# Nanobody substitutions against pyridoxine 5'-phosphate synthase

The target is pyridoxine 5'-phosphate synthase from Alphaproteobacteria.

Target sequence: MRISLFVAPDPVQIEAARALNADIVELHTGTWCDLRAAGKDAEAESEFARLAAAAAQAADLGLEVHGGHGLDYVTARQMAGLPQVVELNIGHYIIGEAVFHGLESVIRRMRDVIAHGRTHLRTEQAA

Starting nanobody (VHH), numbered sequentially along its chain: EVQLVESGGGVVQPGGSLRLSCVASRITFSLNTFAWYRQTPGNQRDWLATITNDGRTAYADSVKGRFTVSRDNAKNTVYLQMNSLRPEDTALYYCRDYINNYWGQGTLVTVSS

Folding the sequences together gives this model.
């Protein structure tokens, strides 16, 4: 059985997850997504830097890294660019979009934008 | 090229103090988040402290109250002030650049009577 903890991108919460022998941390992306939606670009950039640092710390400590809460096409693509993140949990946005565009179309597009984010990751690492 | 260079390690007696420095080159230091880790032989590296790009700090319980992380953006330097050192603090101390995904080479701290 594997234990997954939903945590803020906070160094103390990441260390606590390690100390509790969690296998997975899911980084809460909601604050970041809210800041972007509010047009608070500087604060959103700072919060994304917190997400990136938390992903790196968790991986350094042997934790599998997931991300979720409030993701849309754009934020999912950006999260997929973090090399430590191996899973994204996206539910509410997909269901909302599916009302207007059909579930199959939305899932396929979401997979495409995530794959595109991973392509940028490979290019940056090669550089 | 990006480099992280730790310094300030040495031999001290229990109860003593040391200040470690980590100098970073060729990065956008003010946007970066740094951490300190330490490692004893045969063990994984342990997280000790983080300082975020906006100056917030966090500490592992084992060092809280004894260690202080700080940064000087004008000098591209992160510091670890270590007080009330104990023999179990003996380790190789690493600076970690989370944004550019680099480790320093480490500086040795030995606490012995």
């Amino acid at each position: 059985m594997r234990i997954s903890l939903f945590v803020a991108p906070d160094p103390v919460q990441i260390e606590a997850a390690r100390a509790l022998n969690a296998d997975i941390v899911e980084l809460h992306t909601g604050t970041w997504c809210d800041l972007r939606a509010a047009g608070k670009d500087a604060e959103a950039e700072s919060e994304f830097a917190r997400l990136a640092a938390a992903a790196a710390q968790a991986a350094d400590l042997g934790l599998e890294v997931h991300g979720g809460h409030g993701l849309d096409y754009v934020t999912a693509r950006q999260m997929a660019g973090l090399p430590q993140v191996v899973e994204l949990n996206i539910g509410h946005y997909i269901i909302g979009e599916a009302v207007f565009h059909g579930l199959e179309s939305v899932i396929r597009r979401m997979r495409d934008v995530i794959a595109h984010g991973r392509t940028h990751l490979r290019t940056e690492q090669a550089a | 090229e990006v480099q992280l260079v730790e310094s300030g390690g040495g031999v001290v007696q229990p109860g003593g103090s040391l200040r470690l420095s980590c100098v970073a080159s060729r990065i956008t230091f003010s946007l970066n988040t740094f951490a300190w880790y330490r490692q004893t032989p045969g063990n994984q590296r342990d997280w000790l402290a983080t300082i975020t790009n906006d100056g917030r700090t966090a500490y592992a319980d084992s060092v809280k109250g004894r260690f202080t992380v700080s940064r000087d953006n004008a000098k591209n330097t992160v510091y670890l002030q270590m007080n009330s050192l104990r023999p179990e603090d003996t380790a190789l101390y690493y600076c970690r650049d989370y944004i550019n995904n680099y480790w320093g080479q480490g500086t040795l701290v030995t606490v012995s009577s």

All structures and effects on binding described here are computer predictions, with none measured in the laboratory.

## Step 1

What do Asp54→Ser and Arg56→Tyr, both in the binder's CDR2 loop, do together?

Predicted binding is much weaker than for the starting design, which remains the current lead. There, Asp54 grazes target Ser46, and Arg56 lies against target Arg50 despite their shared positive charge. The variant removes that pairing of like charges, yet has no reliable placement on the target. Either substitution could be responsible.

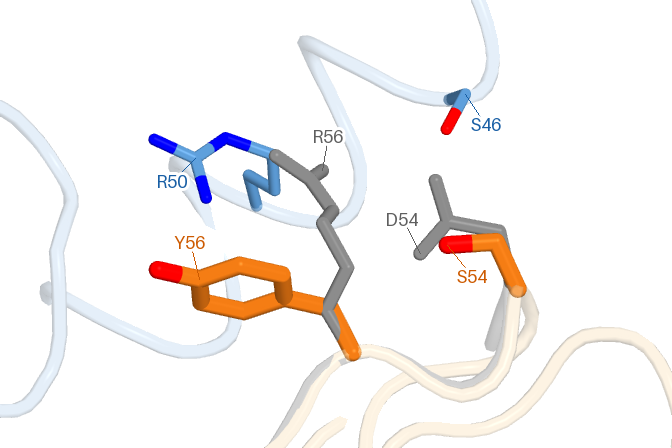
Asp54→Ser and Arg56→Tyr overlaid on the starting pose, with old side chains gray, new ones orange, and target Ser46 and Arg50 blue. The close-ups each come from a single predicted structure, whose polar contacts are dashed; the text follows the consensus of the predictions, so the two can differ.

## Step 2

How does Asn101→Gly in CDR3 affect the design?

It makes predicted binding much stronger, and this variant becomes the current lead. Neither residue makes steady contact with the target, but the pose shifts. Binder Trp47 trades target Pro11 for Leu61, binder Thr52 meets Pro11, and binder Asn53 hydrogen-bonds to the backbone of target Ser46. Binder Trp103 leaves target Asp60. Glycine allows backbone shapes that other residues resist, so it may help indirectly by letting CDR3 settle differently.

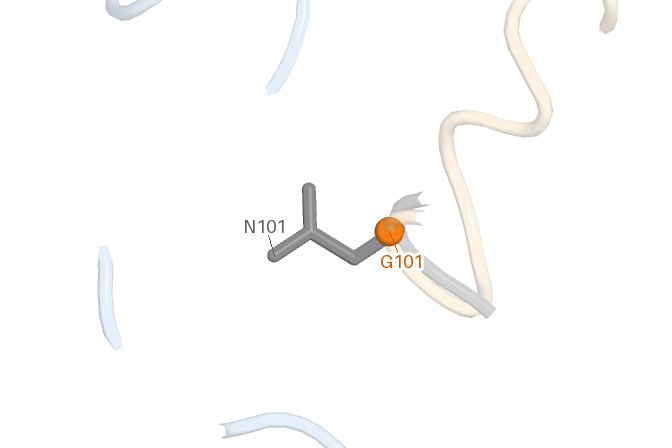
Asn101→Gly, with no target residue near enough to draw.

## Step 3

What follows from Arg96→Tyr in CDR3?

Predicted binding becomes far weaker. In the current lead, Arg96 forms a salt bridge with target Asp60. Tyrosine has no positive charge to offer that carboxylate, which probably explains why no dependable pose emerges.

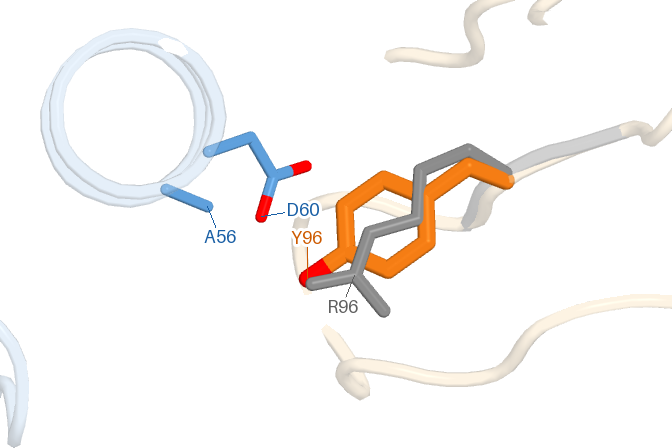
Arg96→Tyr overlaid on the earlier pose, beside target Ala56 and Asp60.

## Step 4

What happens with Leu31→Glu in CDR1?

The result is much weaker predicted binding. Leu31 rests against target Glu45 and Ser46, whereas the new glutamate finds no lasting partner, plausibly because Glu45 repels it. The pose moves too: binder Trp47 gains contacts with target Pro11, Val12 and Gln57, but binder Thr52 leaves Pro11 and binder Asn53 loses its hydrogen bonding to Ser46.

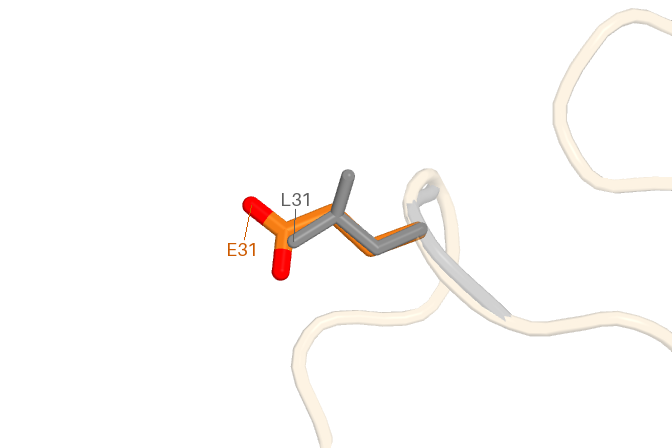
Leu31→Glu with the earlier binder laid onto the new pose and no target residue in range.

## Step 5

How do Thr52→Phe in CDR2 and Tyr98→Phe in CDR3 fare?

Together they leave predicted binding far weaker. Phe52 keeps threonine's contact with target Pro11 and also reaches Arg50, while Phe98 covers target Ala53, Ala56 and Gln57 as tyrosine does. In the shifted pose, binder Asp46 gains a salt bridge to target Arg18, but binder Asn53 loses its bond to the backbone of target Ser46, among other changes. The cost could come from added bulk at 52 or the missing hydroxyl at 98.

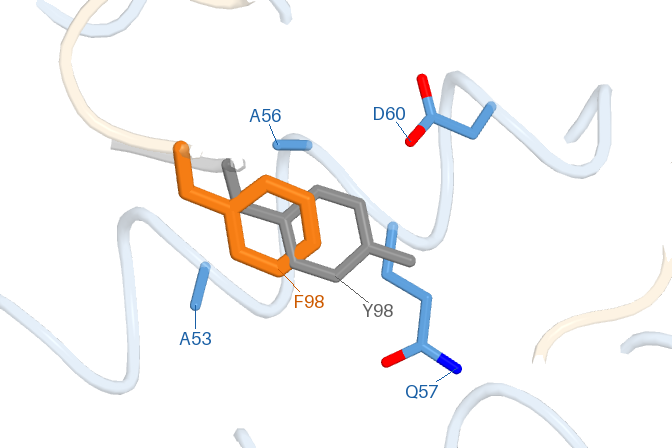
Tyr98→Phe with target Ala53, Ala56, Gln57 and Asp60.

## Step 6

What is the effect of Ile99→Val in CDR3?

Predicted binding is weaker, so isoleucine stays. Ile99 nestles against target Ala49, Ala52 and Ala53, while valine, one carbon smaller, only brushes Ala49 and Ala53. Alanines project very little from a helix, so the binder probably needs the longer side chain to reach them.

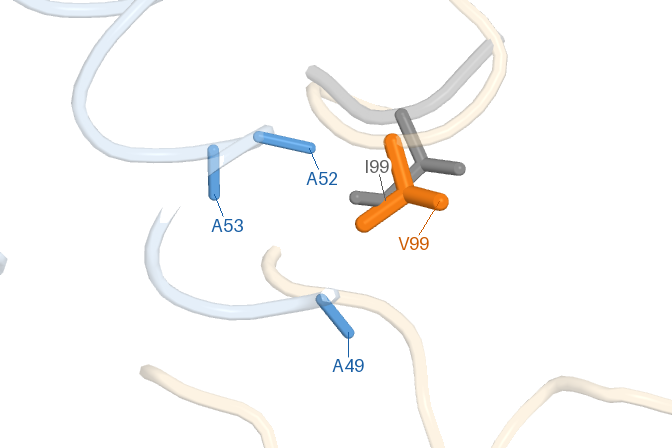
Ile99→Val facing target Ala49, Ala52 and Ala53.

## Step 7

How does the design respond to Tyr98→Arg in CDR3?

Its predicted binding is much weaker. The tyrosine ring lies across target Ala53, Ala56 and Gln57, and with arginine the binder cannot be placed with confidence. A flexible, charged side chain seems a poor replacement for a flat ring on this uncharged patch.

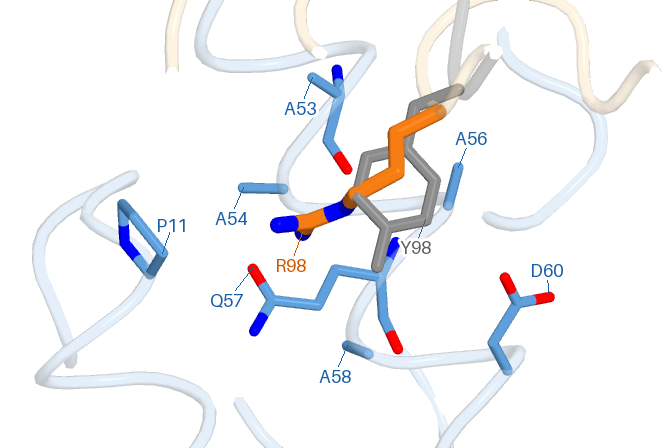
Tyr98→Arg overlaid on the earlier pose, near target Pro11, Ala53, Ala56, Gln57 and Asp60.

## Step 8

What if Arg56→Lys in CDR2 accompanies Tyr98→Arg?

Predicted binding is again far weaker than the current lead's. In the lead, Arg56 forms a salt bridge with target Asp10 and sits near target Arg50, while Tyr98 covers its helical patch. Lysine preserves the charge at 56, but the variant has no trustworthy pose. Step 7 suggests that Tyr98→Arg is enough to explain this.

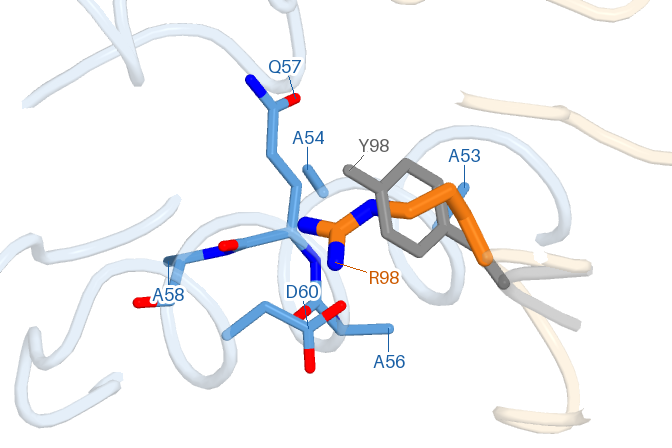
Tyr98→Arg overlaid on the earlier pose, near target Ala53, Ala56, Gln57 and Asp60.

## Step 9

What comes of Asp54→Asn and Thr57→Ala in CDR2?

This pair gives much weaker predicted binding. In the current lead, Asp54 lies against target Arg50 and forms a salt bridge with it, while Thr57 only skims target Val12. The variant's placement is uncertain. Losing the negative charge at 54 is the likelier cause, though this step does not separate the substitutions.

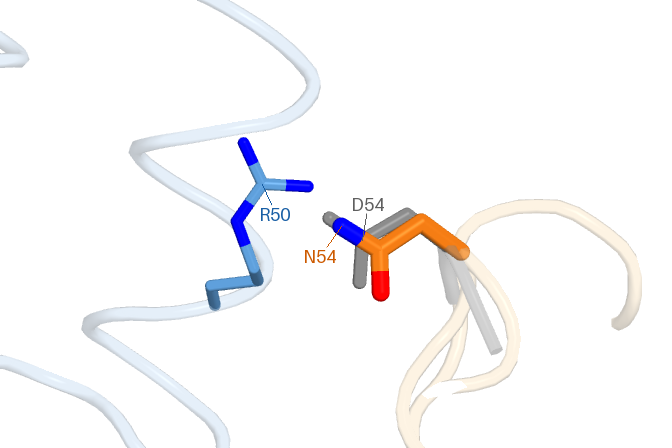
Asp54→Asn overlaid on the earlier pose, beside target Arg50.

## Step 10

What does Tyr98→Leu do in CDR3?

With leucine, predicted binding is far weaker. Tyrosine's packing against target Ala53, Ala56 and Gln57 gives way to no clear binding arrangement. Hydrophobic character alone appears insufficient here: the ring's shape, its hydroxyl or both may matter.

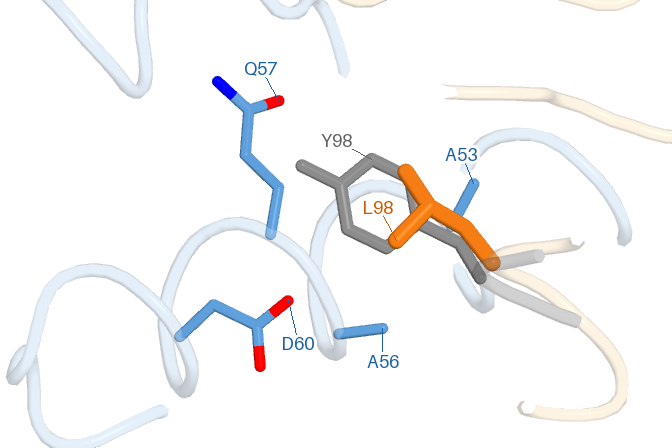
Tyr98→Leu with target Ala53, Ala56, Gln57 and Asp60.

## Step 11

How do Thr52→Glu in CDR2 and Arg96→Tyr in CDR3 behave together?

They make predicted binding much weaker. A charge replaces the threonine that touches target Pro11, and the arginine that pairs with target Asp60 is gone. No reliable pose results. Since Arg96→Tyr is very costly alone, little can be concluded about Glu52.

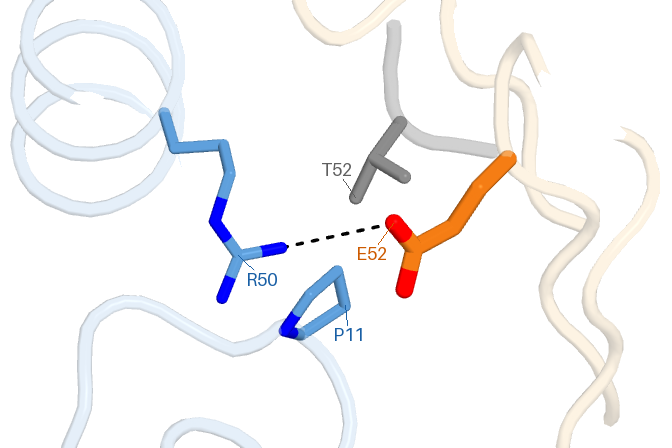
Thr52→Glu with target Pro11 and Arg50.

## Step 12

What happens with Asn32→Ser and Thr33→Val in CDR1?

Predicted binding is stronger, and both substitutions join Gly101 in the current lead. Position 32 has no steady target contact before or after. Thr33 touches target Ala53, and valine extends that contact to Ala49. Replacing a hydroxyl with a methyl plausibly suits these nonpolar alanines, although neither substitution is tested alone.

The pose also adjusts. Binder Trp47, Arg56 and Trp103 regain packing against target Pro11, Arg50 and Asp60, respectively, while binder Leu31, Trp47 and Thr52 lose theirs against target Glu45, Leu61 and Pro11.

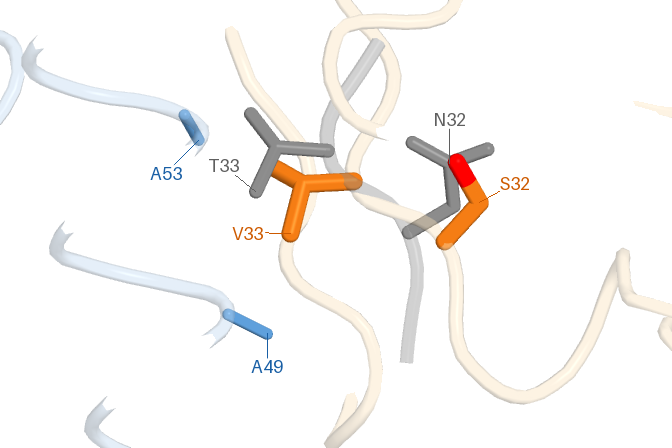
Asn32→Ser and Thr33→Val with target Ala49 and Ala53.

## Step 13

What do Asn53→Phe and Ala58→Ser do in CDR2?

Predicted binding is about the same, and neither is carried forward. Phe53 settles against target Ser46 and Ala49, which asparagine only grazes, and Ser58 keeps alanine's contact with target Pro11. Binder Val33 loses target Ala49, however, so the new packing may simply replace the old.

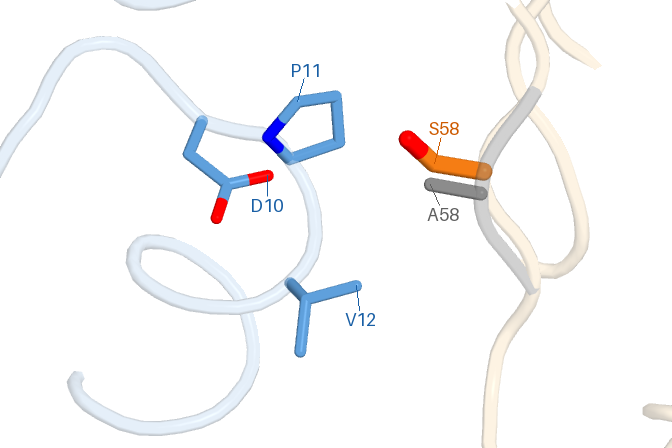
Ala58→Ser with target Asp10, Pro11 and Val12.

## Step 14

How do Leu31→Phe in CDR1 and Tyr98→Ile in CDR3 fare?

Far weaker predicted binding follows. In the current lead, Leu31 only brushes target Glu45 and Ala49, while Tyr98 lies on target Ala53, Ala56 and Gln57. The variant has no dependable pose. Earlier results at 98 point toward the lost tyrosine, without ruling out an effect of Phe31.

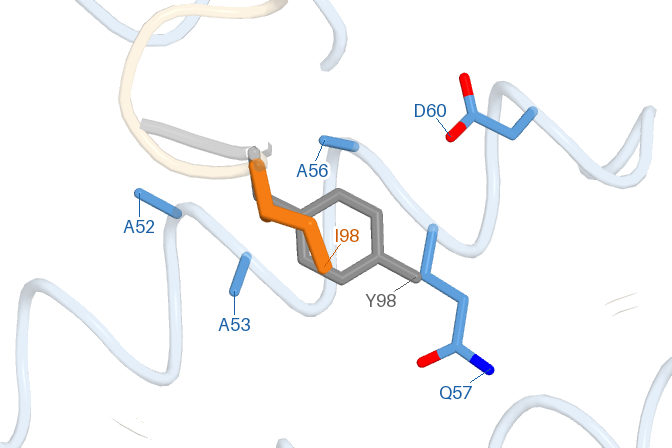
Tyr98→Ile overlaid on the earlier pose, near target Ala53, Ala56 and Gln57.

## Step 15

What if Tyr98→Ile is paired with Arg56→Ser in CDR2?

Here too, predicted binding is much weaker. The side chains that rest on target Arg50 and on the patch around target Ala56 both shrink, and the binder's position becomes uncertain. Tyr98→Ile, shared with step 14, is the main suspect but is not isolated.

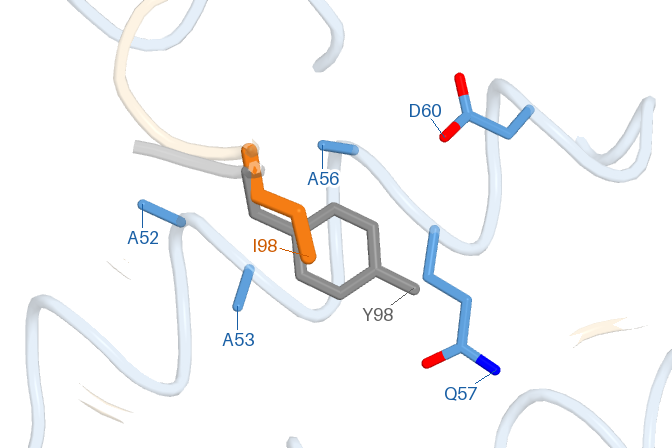
Tyr98→Ile with target Ala52, Ala53, Ala56, Gln57 and Asp60.

## Step 16

What follows from Val33→Arg in CDR1 with Arg56→Lys in CDR2?

Predicted binding ends up far weaker. Val33 fits against target Ala49 and Ala53, and Arg56 against target Arg50, but the variant yields no convincing pose. A long, charged arginine probably fits badly against the alanines, though the lysine may contribute.

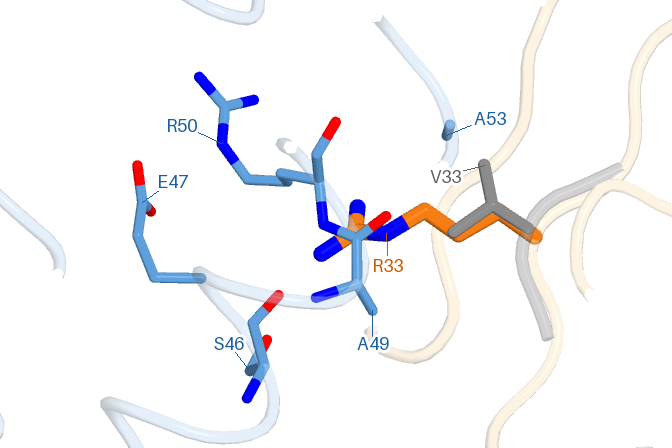
Val33→Arg overlaid on the earlier pose, near target Ser46, Ala49, Arg50 and Ala53.

## Step 17

What is the effect of Arg96→Gln and Tyr98→Phe in CDR3?

The variant's predicted binding is much weaker, and it cannot be placed reliably. Neutral glutamine cannot reproduce the salt bridge to target Asp60, and the ring that covers target Ala53, Ala56 and Gln57 loses its hydroxyl. The lost charge fits step 3, but both changes may matter.

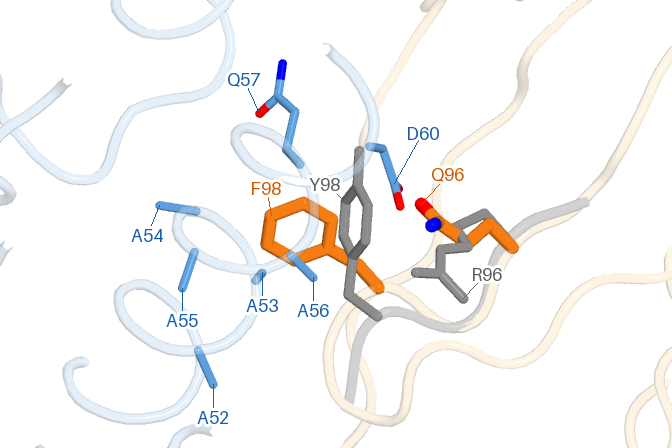
Arg96→Gln and Tyr98→Phe overlaid on the earlier pose, near target Ala53, Ala56, Gln57 and Asp60.

## Step 18

What does Thr57→Ala in CDR2 do alone?

Predicted binding is essentially unchanged, and the current lead keeps threonine. Neither side chain has a steady target contact, although neighboring Arg56 stops packing against target Arg50. This tolerance points to Asp54→Asn as the costly change in step 9, with the caution that the lead has changed since then.

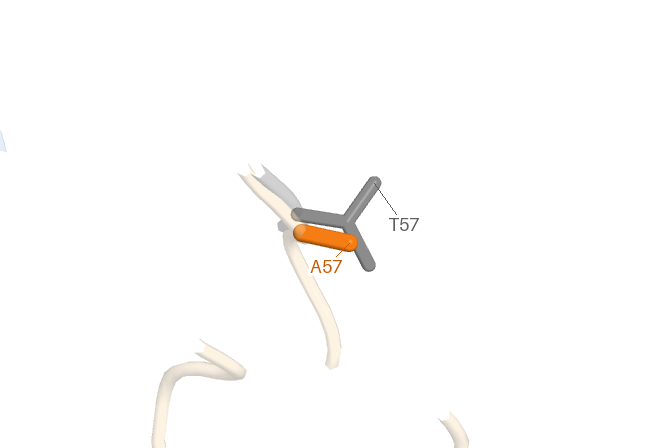
Thr57→Ala, with no target residue near enough to draw.

## Step 19

How does the design respond to Arg56→Asn in CDR2?

There is little change in predicted binding, so Arg56 stays. Arginine lies against the like-charged target Arg50, whereas asparagine makes no steady contact, and binder Val33 also loses target Ala49. Relief from repulsion may offset the lost packing.

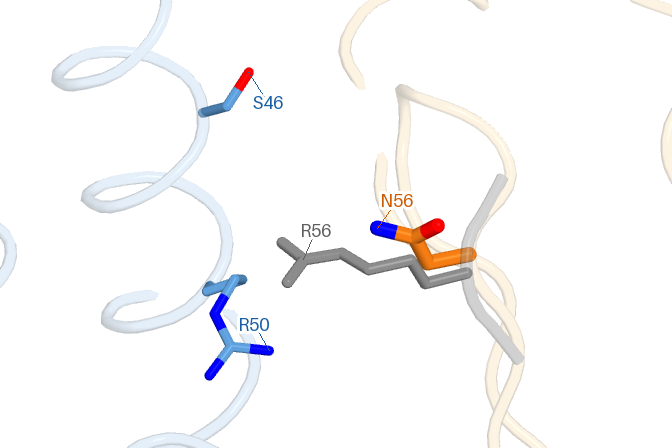
Arg56→Asn with target Ser46 and Arg50.

## The final design and what the target wants

The best design comes from step 12 and carries Asn32→Ser, Thr33→Val and Asn101→Gly. Its predicted binding is much stronger than the starting design's, and its interface is modelled with confidence.

Final sequence: EVQLVESGGGVVQPGGSLRLSCVASRITFSLSVFAWYRQTPGNQRDWLATITNDGRTAYADSVKGRFTVSRDNAKNTVYLQMNSLRPEDTALYYCRDYINGYWGQGTLVTVSS

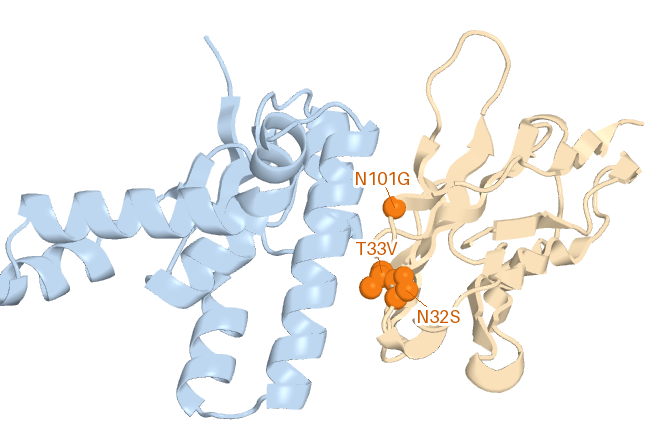
The final complex, with the target pale blue, the binder pale orange and side chains that differ from the start as orange spheres.

The predictions favor a binder that covers the target's alanine-rich helix with closely fitting side chains. Binder position 98 prefers tyrosine over target Ala53, Ala56 and Gln57, and position 99 prefers isoleucine to valine near target Ala49. Binder Val33, introduced together with Ser32, covers target Ala49 and Ala53. Glycine at 101 is favored without steady target contact, probably through loop shape.

Target Asp60 appears to need a positive partner, supplied by binder Arg96 alongside a hydrogen bond from framework Tyr37 and packing from Trp103. Binder Trp47 covers target Pro11, Val12 and Glu15, with binder Thr50 and Ala58 also touching Pro11. Positions 37, 47, 50 and 103 are never varied, so their importance is inferred from contacts alone.

The predictions tolerate Asn56, Ala57, and Phe53 with Ser58 in the binder, at no clear gain. They argue against replacing Tyr98, neutralizing Arg96, shortening Ile99 or placing glutamate at 31 near target Glu45. More tentatively, since the evidence comes from paired substitutions, they favor keeping the negative charge at 54 and avoiding a long, charged side chain at 33.